# Mutating a helical minibinder against a calcineurin-like phosphoesterase

The target was a calcineurin-like phosphoesterase domain-containing protein from Pseudomonadota, possibly a single domain of it.

Target sequence: MKRFLSFCALAALAGTLAAQPVSFGLFGDMPYSRWEREQLPALLNEINRKPLAFVVHDGDFKSGGSVCSDEVFLDMLDVFQSSLHPLVFVPGDNEWTDCHRKNNGGYDPLERLAKLRELFFAGDTALGQRPLKLERQSSDPAFAAYRENVRWEAGGALFVGLNVTGSDNNYHGPHRSGGPVPEFIERSAANRAWLAQAFELARKRKLAGVMVIIQANPEFEAASAGNFKPGYRDFLIQLREETQAFAGQVVLVHGDSHHQQINQPLLDAAAREVVKNFTRVETYGSPFLGWVKGTVDVADPKVFRFEPRRWNPSGQ

Starting minibinder, 67 residues: MKPLTDEQEEELDELKNLYQQAMIEIYNTAMYGHLKDSPGKVRRKLIYYIKKAIKLAIKMFKLVFLR

Backbone model:
């Protein structure tokens, strides 16, 4: 009896020490039309029916040709708040960087970014109907403005949101040339600190994985050919260095190109080899609707698994 | 060709985004329009957006090559 109880206690303790797999959803770059906006409730209902810990929208919740009005922002806030699962939003260029354009309403991009921070990044929980506590960079007084820079843990991995947006990361401001503008410089310093702290934390806690989430396609393929875009150069160098120093698996999730893909585009320039612990996951984008189901499982040598799920609307 | 001015580059970016929107509407109408609209309404929407996309493509061509 005593030996049997000791074996059952050890077996129960071993079971409780093993991290359970955690699943999550990834989407972005939609809605870009009235039809797509009408489909959102049905897409969210599909996602809501899955046993997910959270969902991420990785930015561009309106087209680059539509207005950046308060009404558009509030409509999408209502949509995000209707999610049954916690929803983490990462901003894209369509909702702030590009809002200076006449067809987008001629807004000040920095005023629109401040409005996003007010509406979507208040408090210390995710959007949606179930709470998820988020660590925000804004809790550090040196980075008080950066409410959108977040992190959270799930399933033995660290998840990190950064404001790295399309339109060359606002390197040029509202122009096609020149820069870097002061906003890019200041936000890049904040992003650099947040990303470094995330990897330091993941190493200290011996986490199996890190997932970095941005909106922009940072153009890995051009960077490998020596043709860095200036807005993404330092981000890609840091991401490579942190990835190569990390013992676990690293994923970059992004949107922007509207081309769902999963691959390993990061090279180790010194060895001219693929960085084997890195994976890029690009979400779906308009007009190609869908989401990516991810799973973090520390028992899997790859840590992360991904299952693209193309949306197929029915007669509604 | 001479470089575009900052104003012309901004105009080109606006035209590209309007063109993308027209192409999205063409795709959604062609693929899913029948789910809520009659065949005649689907055809009229397609013709409208195809014409819009052509006009925008011509404007972009003129801006880049014929200015």
């Amino acid at each position: 009896m005593k030996r049997f109880l000791s074996f059952c206690a050890l077996a129960a303790l071993a079971g409780t020490l093993a991290a359970q797999p955690v699943s999550f959803g990834l989407f972005g770059d939609m809605p870009y039309s009235r039809w797509e906006r009408e489909q959102l409730p049905a897409l969210l209902n599909e996602i809501n029916r899955k046993p997910l810990a959270f969902v991420v929208h990785d930015g561009d919740f309106k087209s680059g040709g539509s207005v950046c009005s308060d009404e558009v922002f509030l409509d999408m806030l209502d949509v995000f708040q209707s999610s049954l699962h916690p929803l983490v939003f990462v901003p894209g260029d369509n909702e702030w960087t590009d809002c200076h354009r006449k067809n987008n309403g001629g807004y000040d991009p920095l005023e629109r970014l401040a409005k996003l921070r007010e509406l979507f990044f208040a408090g210390d929980t995710a959007l949606g109907q179930r709470p998820l506590k988020l660590e925000r960079q804004s809790s550090d007084p040196a980075f008080a403005a950066y409410r959108e820079n977040v992190r959270w843990e799930a399933g033995g991995a660290l998840f990190v949101g950064l404001n790295v947006t399309g339109s060359d990361n606002n390197y040029h401001g509202p122009h096609r040339s020149g820069g870097p503008v002061p906003e890019f410089i200041e936000r890049s310093a904040a992003n650099r600190a947040w990303l470094a702290q995330a990897f330091e934390l993941a190493r200290k806690r011996k986490l199996a994985g890190v997932m970095v989430i941005i909106q922009a396609n940072p153009e890995f393929e051009a960077a490998s050919a020596g043709n860095f875009k200036p807005g993404y150069r330092d981000f890609l160098i840091q991401l490579r260095e942190e990835t190569q120093a990390f013992a676990g698996q690293v994923v970059l999730v992004h949107g922007d190109s509207h081309h769902q893909q999963i691959n390993q585009p990061l090279l180790d320039a010194a060895a001219r080899e693929v960085v084997k612990n890195f994976t890029r996951v690009e979400t779906y984008g308009s007009p190609f609707l869908g989401w990516v189901k991810g799973t973090v499982d520390v028992a899997d040598p790859k840590v992360f698994r991904f299952e693209p799920r193309r949306w197929n609307p029915s007669g509604q | 060709m001479k470089p575009l001015t900052d104003e012309q580059e901004e105009e080109l970016d606006e035209l590209k985004n309007l063109y993308q929107q027209a192409m999205i509407e063409i795709y959604n109408t062609a693929m899913y329009g029948h789910l809520k609209d009659s065949p005649g309404k689907v055809r009229r929407k397609l013709i409208y957006y195809i014409k819009k996309a052509i006009k925008l493509a011509i404007k972009m061509f003129k801006l880049v090559f014929l200015r």

All structures and outcomes here were computed rather than measured, with each effect judged by how a structure prediction model scored the interface.

The binder laid its first helix across a site made mostly of loops. Near the start of that helix, binder Glu9 and Asp13 faced a basic patch formed by target Arg101 and Arg176. In the middle, binder Asn17 and Gln21 met the target's Ser63, Gly64 and Gly65 loop. Further along, binder Ile24, Tyr27 and Tyr32 rested on a more hydrophobic surface that included target Tyr32, Trp35, Pro287, Phe288 and Pro313. Note that both chains had a Tyr32.

Each design was built on the best one so far, called the baseline, and compared with it.

## N17H

N17H scored level with the starting design and was not kept. Binder Asn17 had rested against target Gly64 and Gly65. Histidine held those contacts and also reached target Arg101, making a hydrogen bond to it. An extra contact in the model did not, by itself, make a better design.

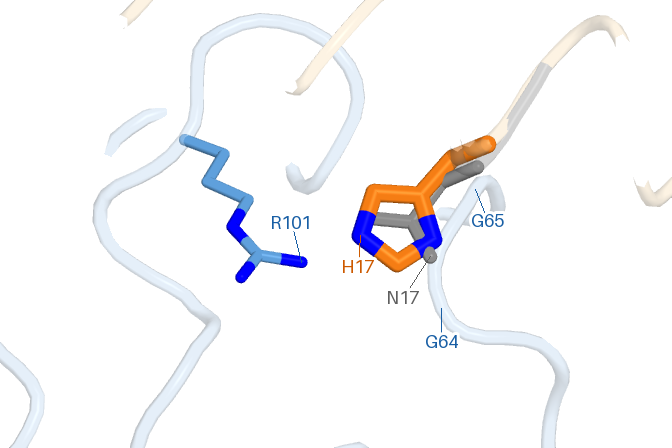
N17H beside target Gly64, Gly65 and Arg101, with the old side chain in gray, the new one in orange and target residues in blue. Each close-up shows one of several predicted models, with close polar atoms joined by dashes; a bond that most other predictions lack is treated as absent in the text.

## E10D

With E10D, the design scored about the same as the baseline, which stayed in place. Binder Glu10 had only grazed target His100, and the shorter aspartate just brushed target Lys102. Elsewhere, binder Lys36 lost its salt bridge to target Glu38 at no evident cost. Trading one marginal contact for another probably left little to gain or lose.

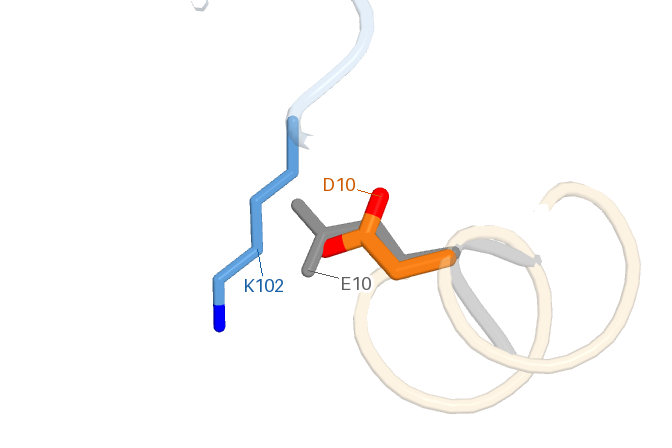
E10D near target Lys102, with the old binder laid onto the new pose.

## E10D and I47T

Pairing E10D with I47T also scored even with the baseline, and neither mutation was carried forward. This time binder Asp10 formed a salt bridge with target Arg176, while the one between binder Lys36 and target Glu38 again disappeared. Position 47, on the binder's second helix, had no consistent target contact as either isoleucine or threonine. Since Asp10 found different partners in the two designs, its placement was probably loose.

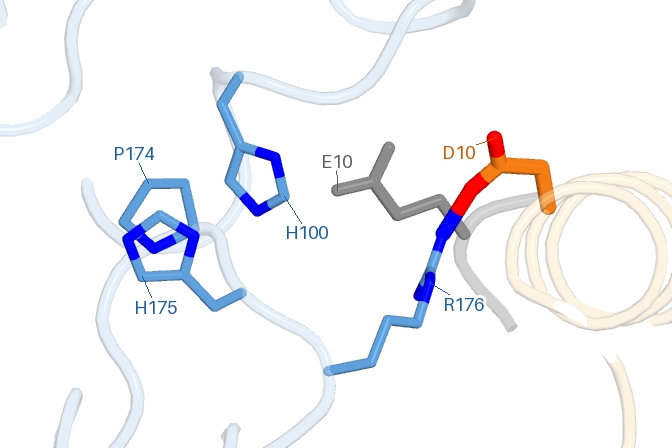
E10D with target His100, Pro174, His175 and Arg176.

## I24K

I24K scored far below the baseline and was discarded. Binder Ile24 had nestled against target Tyr32 and Pro287. The lysine variant could not be placed on the target reliably, so there were no new contacts to interpret. A likely explanation was that a long, charged side chain fitted poorly against those rings, where it would have had to shed water.

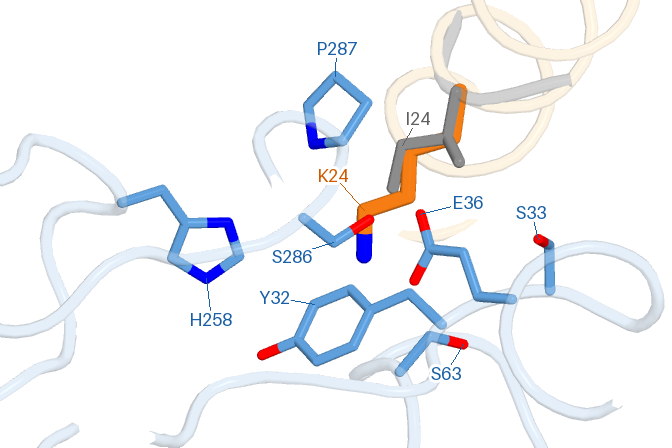
I24K laid onto the earlier design's pose, among target residues including Tyr32, Glu36, Ser286 and Pro287.

## Y27D

The Y27D design scored below the baseline and was dropped. Binder Tyr27 had lain against target Pro287 and Phe288 while hydrogen bonding to target Arg310. Aspartate retained only the Pro287 contact, and its charge produced no salt bridge with the arginine.

The surroundings shifted too. Binder Asn28 gained a hydrogen bond to target Glu36, and binder Met31 settled against Pro287. However, binder Asp13 lost its salt bridge to target Arg101, and binder Gln20 and Ile24 came away from target Tyr32 and Pro287, respectively. The large aromatic ring seemed to help seat the helix.

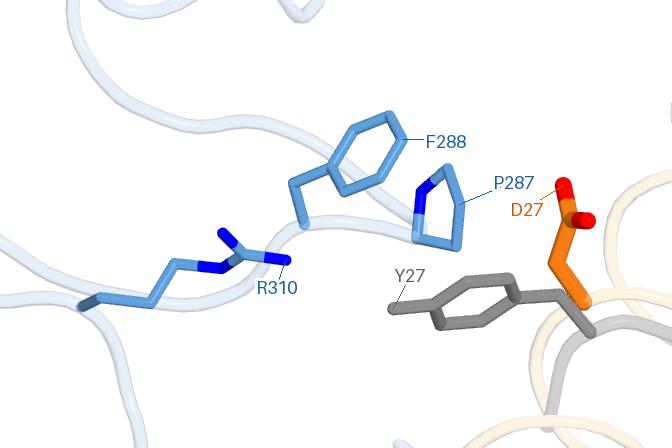
Y27D with target Pro287, Phe288 and Arg310.

## Y32I

Y32I left the design scoring far below the baseline, so the tyrosine stayed. Binder Tyr32 had leaned on target Trp35 and Pro313, and with isoleucine the model found no trustworthy arrangement of the complex. Flat aromatic rings pair well with tryptophan and proline. Isoleucine is hydrophobic too, but shorter and branched, which suggested that shape and reach mattered here.

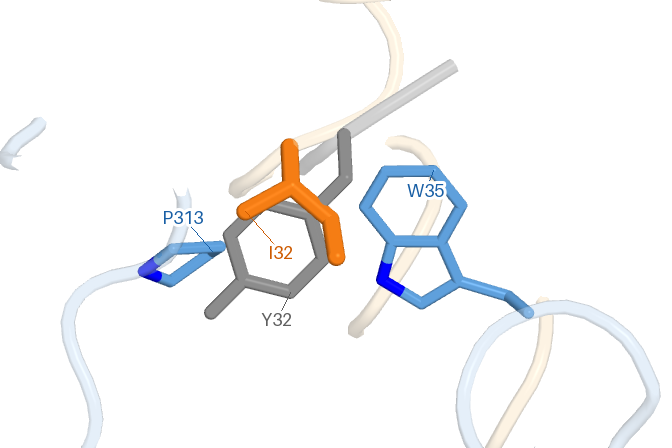
Binder mutation Y32I with target Trp35 and Pro313.

## N17D

N17D scored above the baseline and replaced it. Like the asparagine before it, binder Asp17 sat against target Gly64 and Gly65, but it added a salt bridge to target Arg101. The two side chains are nearly identical in size, so charge was the likely source of the gain. That reading also fitted N17H, which had hydrogen bonded to the same arginine without a negative charge and brought no benefit.

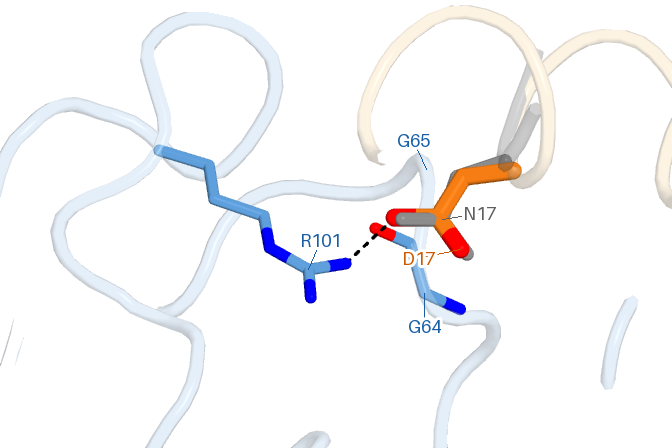
N17D with target Gly64, Gly65 and Arg101.

## Q21D

Added on top of N17D, Q21D scored above the baseline and was carried forward. Binder Gln21 had hydrogen bonded to target Ser63 and to the backbone of target Tyr32. Aspartate kept the Ser63 bond and gave up the other, while binder Asp17 ended up near the like charge of target Asp98.

Those changes did not explain the improvement. A short carboxylate may have suited the serine and glycine loop better than a flexible glutamine, but that was only a guess.

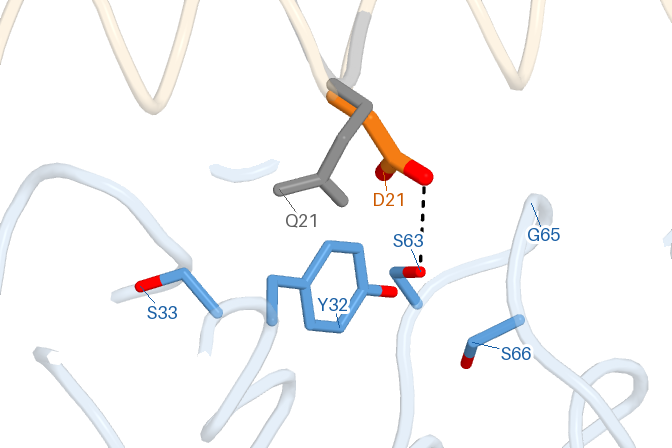
Q21D with target Tyr32, Ser33, Ser63, Gly65 and Ser66.

## T29I

T29I scored on a par with the new baseline and was left out. Neither threonine nor isoleucine at binder position 29 made lasting contact with the target, so the added hydrophobic surface apparently had nothing to engage. Binder Asp17 no longer sat close to target Asp98, but that brought no visible benefit.

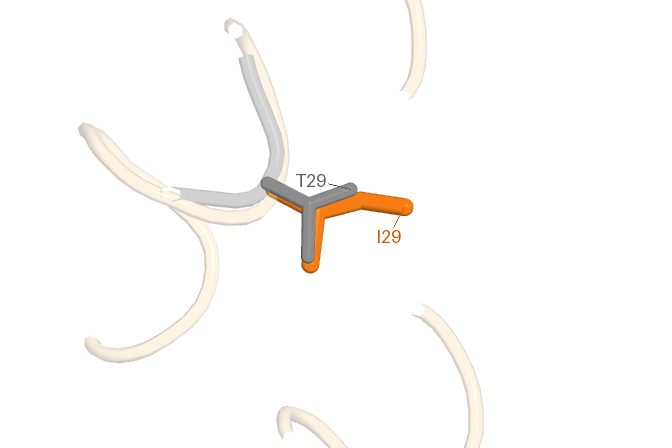
T29I, with no target residue near enough to be drawn.

## D13N

The D13N design scored about level with the baseline, so Asp13 remained. That binder aspartate had formed salt bridges with target Arg101 and Arg176. Asparagine still touched both arginines, without the charge pairing. Those bridges were apparently dispensable, perhaps because other binder acids, including Asp17, already served the basic patch.

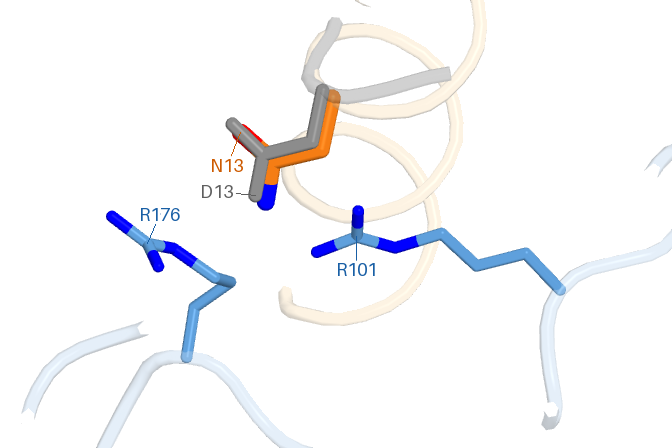
D13N with target Arg101 and Arg176.

## I24T

I24T scored much the same as the baseline and was not adopted. By this stage, binder Ile24 was touching target Tyr32, Ser286 and Pro287. Threonine exchanged that packing for a hydrogen bond to Ser286, and binder Asp13 lost its salt bridge to target Arg101. Unlike lysine, threonine is compact, uncharged and branched much as isoleucine is, and its hydrogen bond may have made up for the lost packing.

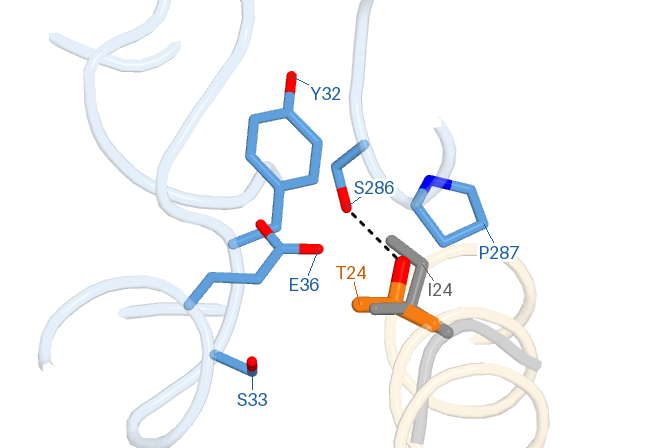
I24T with target Tyr32, Ser33, Glu36, Ser286 and Pro287.

## I24P

With I24P, the design scored far below the baseline and was set aside. Of the isoleucine's contacts with target Tyr32, Ser286 and Pro287, proline preserved only the last. Binder Glu10 also lost a salt bridge it had by then formed with target Arg101, and binder Asp17 moved away from target Asp98. Proline cannot donate a backbone hydrogen bond, so it probably distorted the helix that carried the interface. Lost packing alone seemed an insufficient reason, given that threonine had been tolerated.

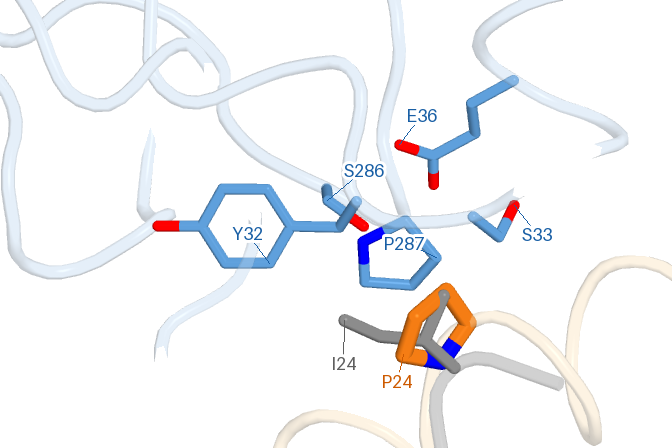
I24P with target Tyr32, Ser33, Glu36, Ser286 and Pro287.

## E9Q and K36S

Together, E9Q and K36S scored above the baseline, and both were kept. Binder Gln9 lay against target Arg176 just as the glutamate had. Binder Lys36 had been salt bridged to target Glu38, whereas serine made no stable contact with the target.

The contacts offered no clear reason for the gain. Neither mutation was tried alone, so the credit could only go to the pair.

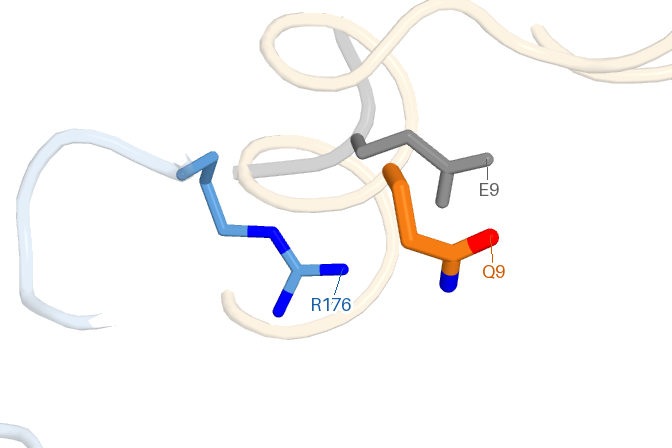
E9Q with target Arg176.

## E10D on the updated baseline

In this background, E10D again scored level with the baseline and was not retained. Binder Glu10 was now well engaged, with a hydrogen bond to target His100, packing against His100 and Arg176, and a salt bridge to Arg101. Aspartate preserved all of that except the His100 packing, and binder Glu14 gained a hydrogen bond to target Asn103. Either acid seemed able to do the job.

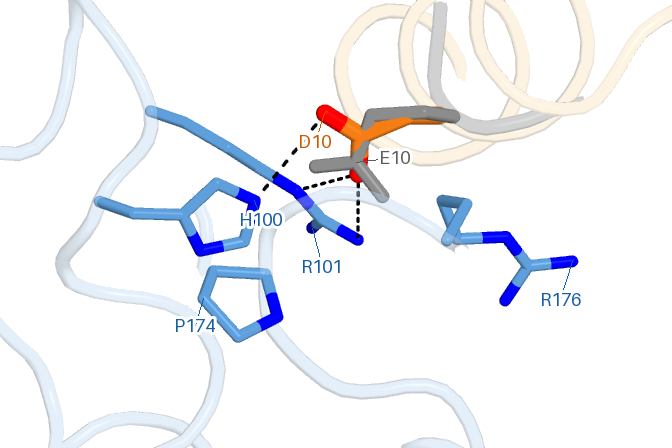
E10D with target His100, Arg101, Pro174 and Arg176.

## I26T

I26T scored neither clearly above nor clearly below the baseline, which was left unchanged. Binder position 26 had no persistent target contact before or after the mutation. Binder Glu10 picked up some packing against target Arg101, to no apparent effect. As at position 29, a residue could sit on the interface helix and still matter little to the predicted complex.

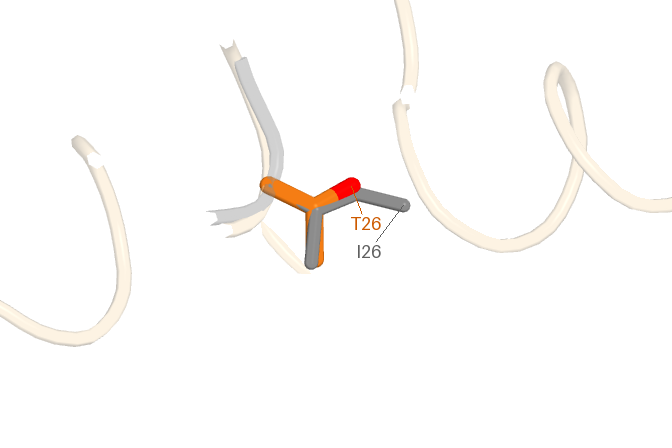
I26T, with no target residue near enough to be drawn.

## The final design

The best design came from the E9Q and K36S step and also carried N17D and Q21D. It scored far above the starting design, and its interface was predicted with confidence.

Final sequence: MKPLTDEQQEELDELKDLYQDAMIEIYNTAMYGHLSDSPGKVRRKLIYYIKKAIKLAIKMFKLVFLR

In that model, binder Glu10 and Asp17 formed salt bridges with target Arg101, and binder Asp13 paired with target Arg176. Asp17 remained close to target Asp98. Binder Asp21 hydrogen bonded to target Ser63 and the backbone of Gly65, while binder Leu18 rested on target Gly65 and Asn103. Binder Asn28 touched target Trp35 and hydrogen bonded to Glu36, and the binder's Ile24, Tyr27 and Tyr32 all kept their original partners.

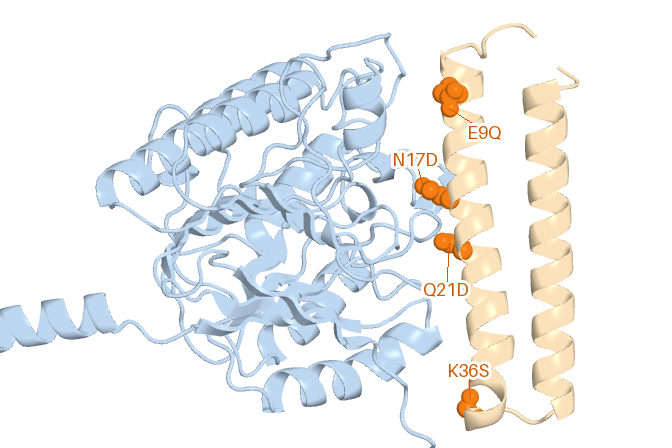
The whole final complex, with the target in pale blue, the binder in pale orange and side chains that differ from the start as orange spheres.

## What this target wanted from a binder

The predictions favored a helix with an acidic stretch followed by an aromatic one. Aspartate was preferred at binder position 17, facing target Arg101, and at position 21, facing the target's Ser63 loop. Charge was not needed everywhere: position 13 tolerated asparagine, and neutral Gln9 and Ser36 were favored as a pair. Position 10 accepted either acid.

At the other end, the predictions favored keeping binder Tyr27 against target Pro287, Phe288 and Arg310, and binder Tyr32 against target Trp35 and Pro313. Binder position 24 called for a compact, uncharged side chain such as isoleucine or threonine. The changes to avoid for predicted binding were lysine or proline at 24, aspartate at 27 and isoleucine at 32, while those tried at positions 26, 29 and 47, which lay out of contact, made little difference.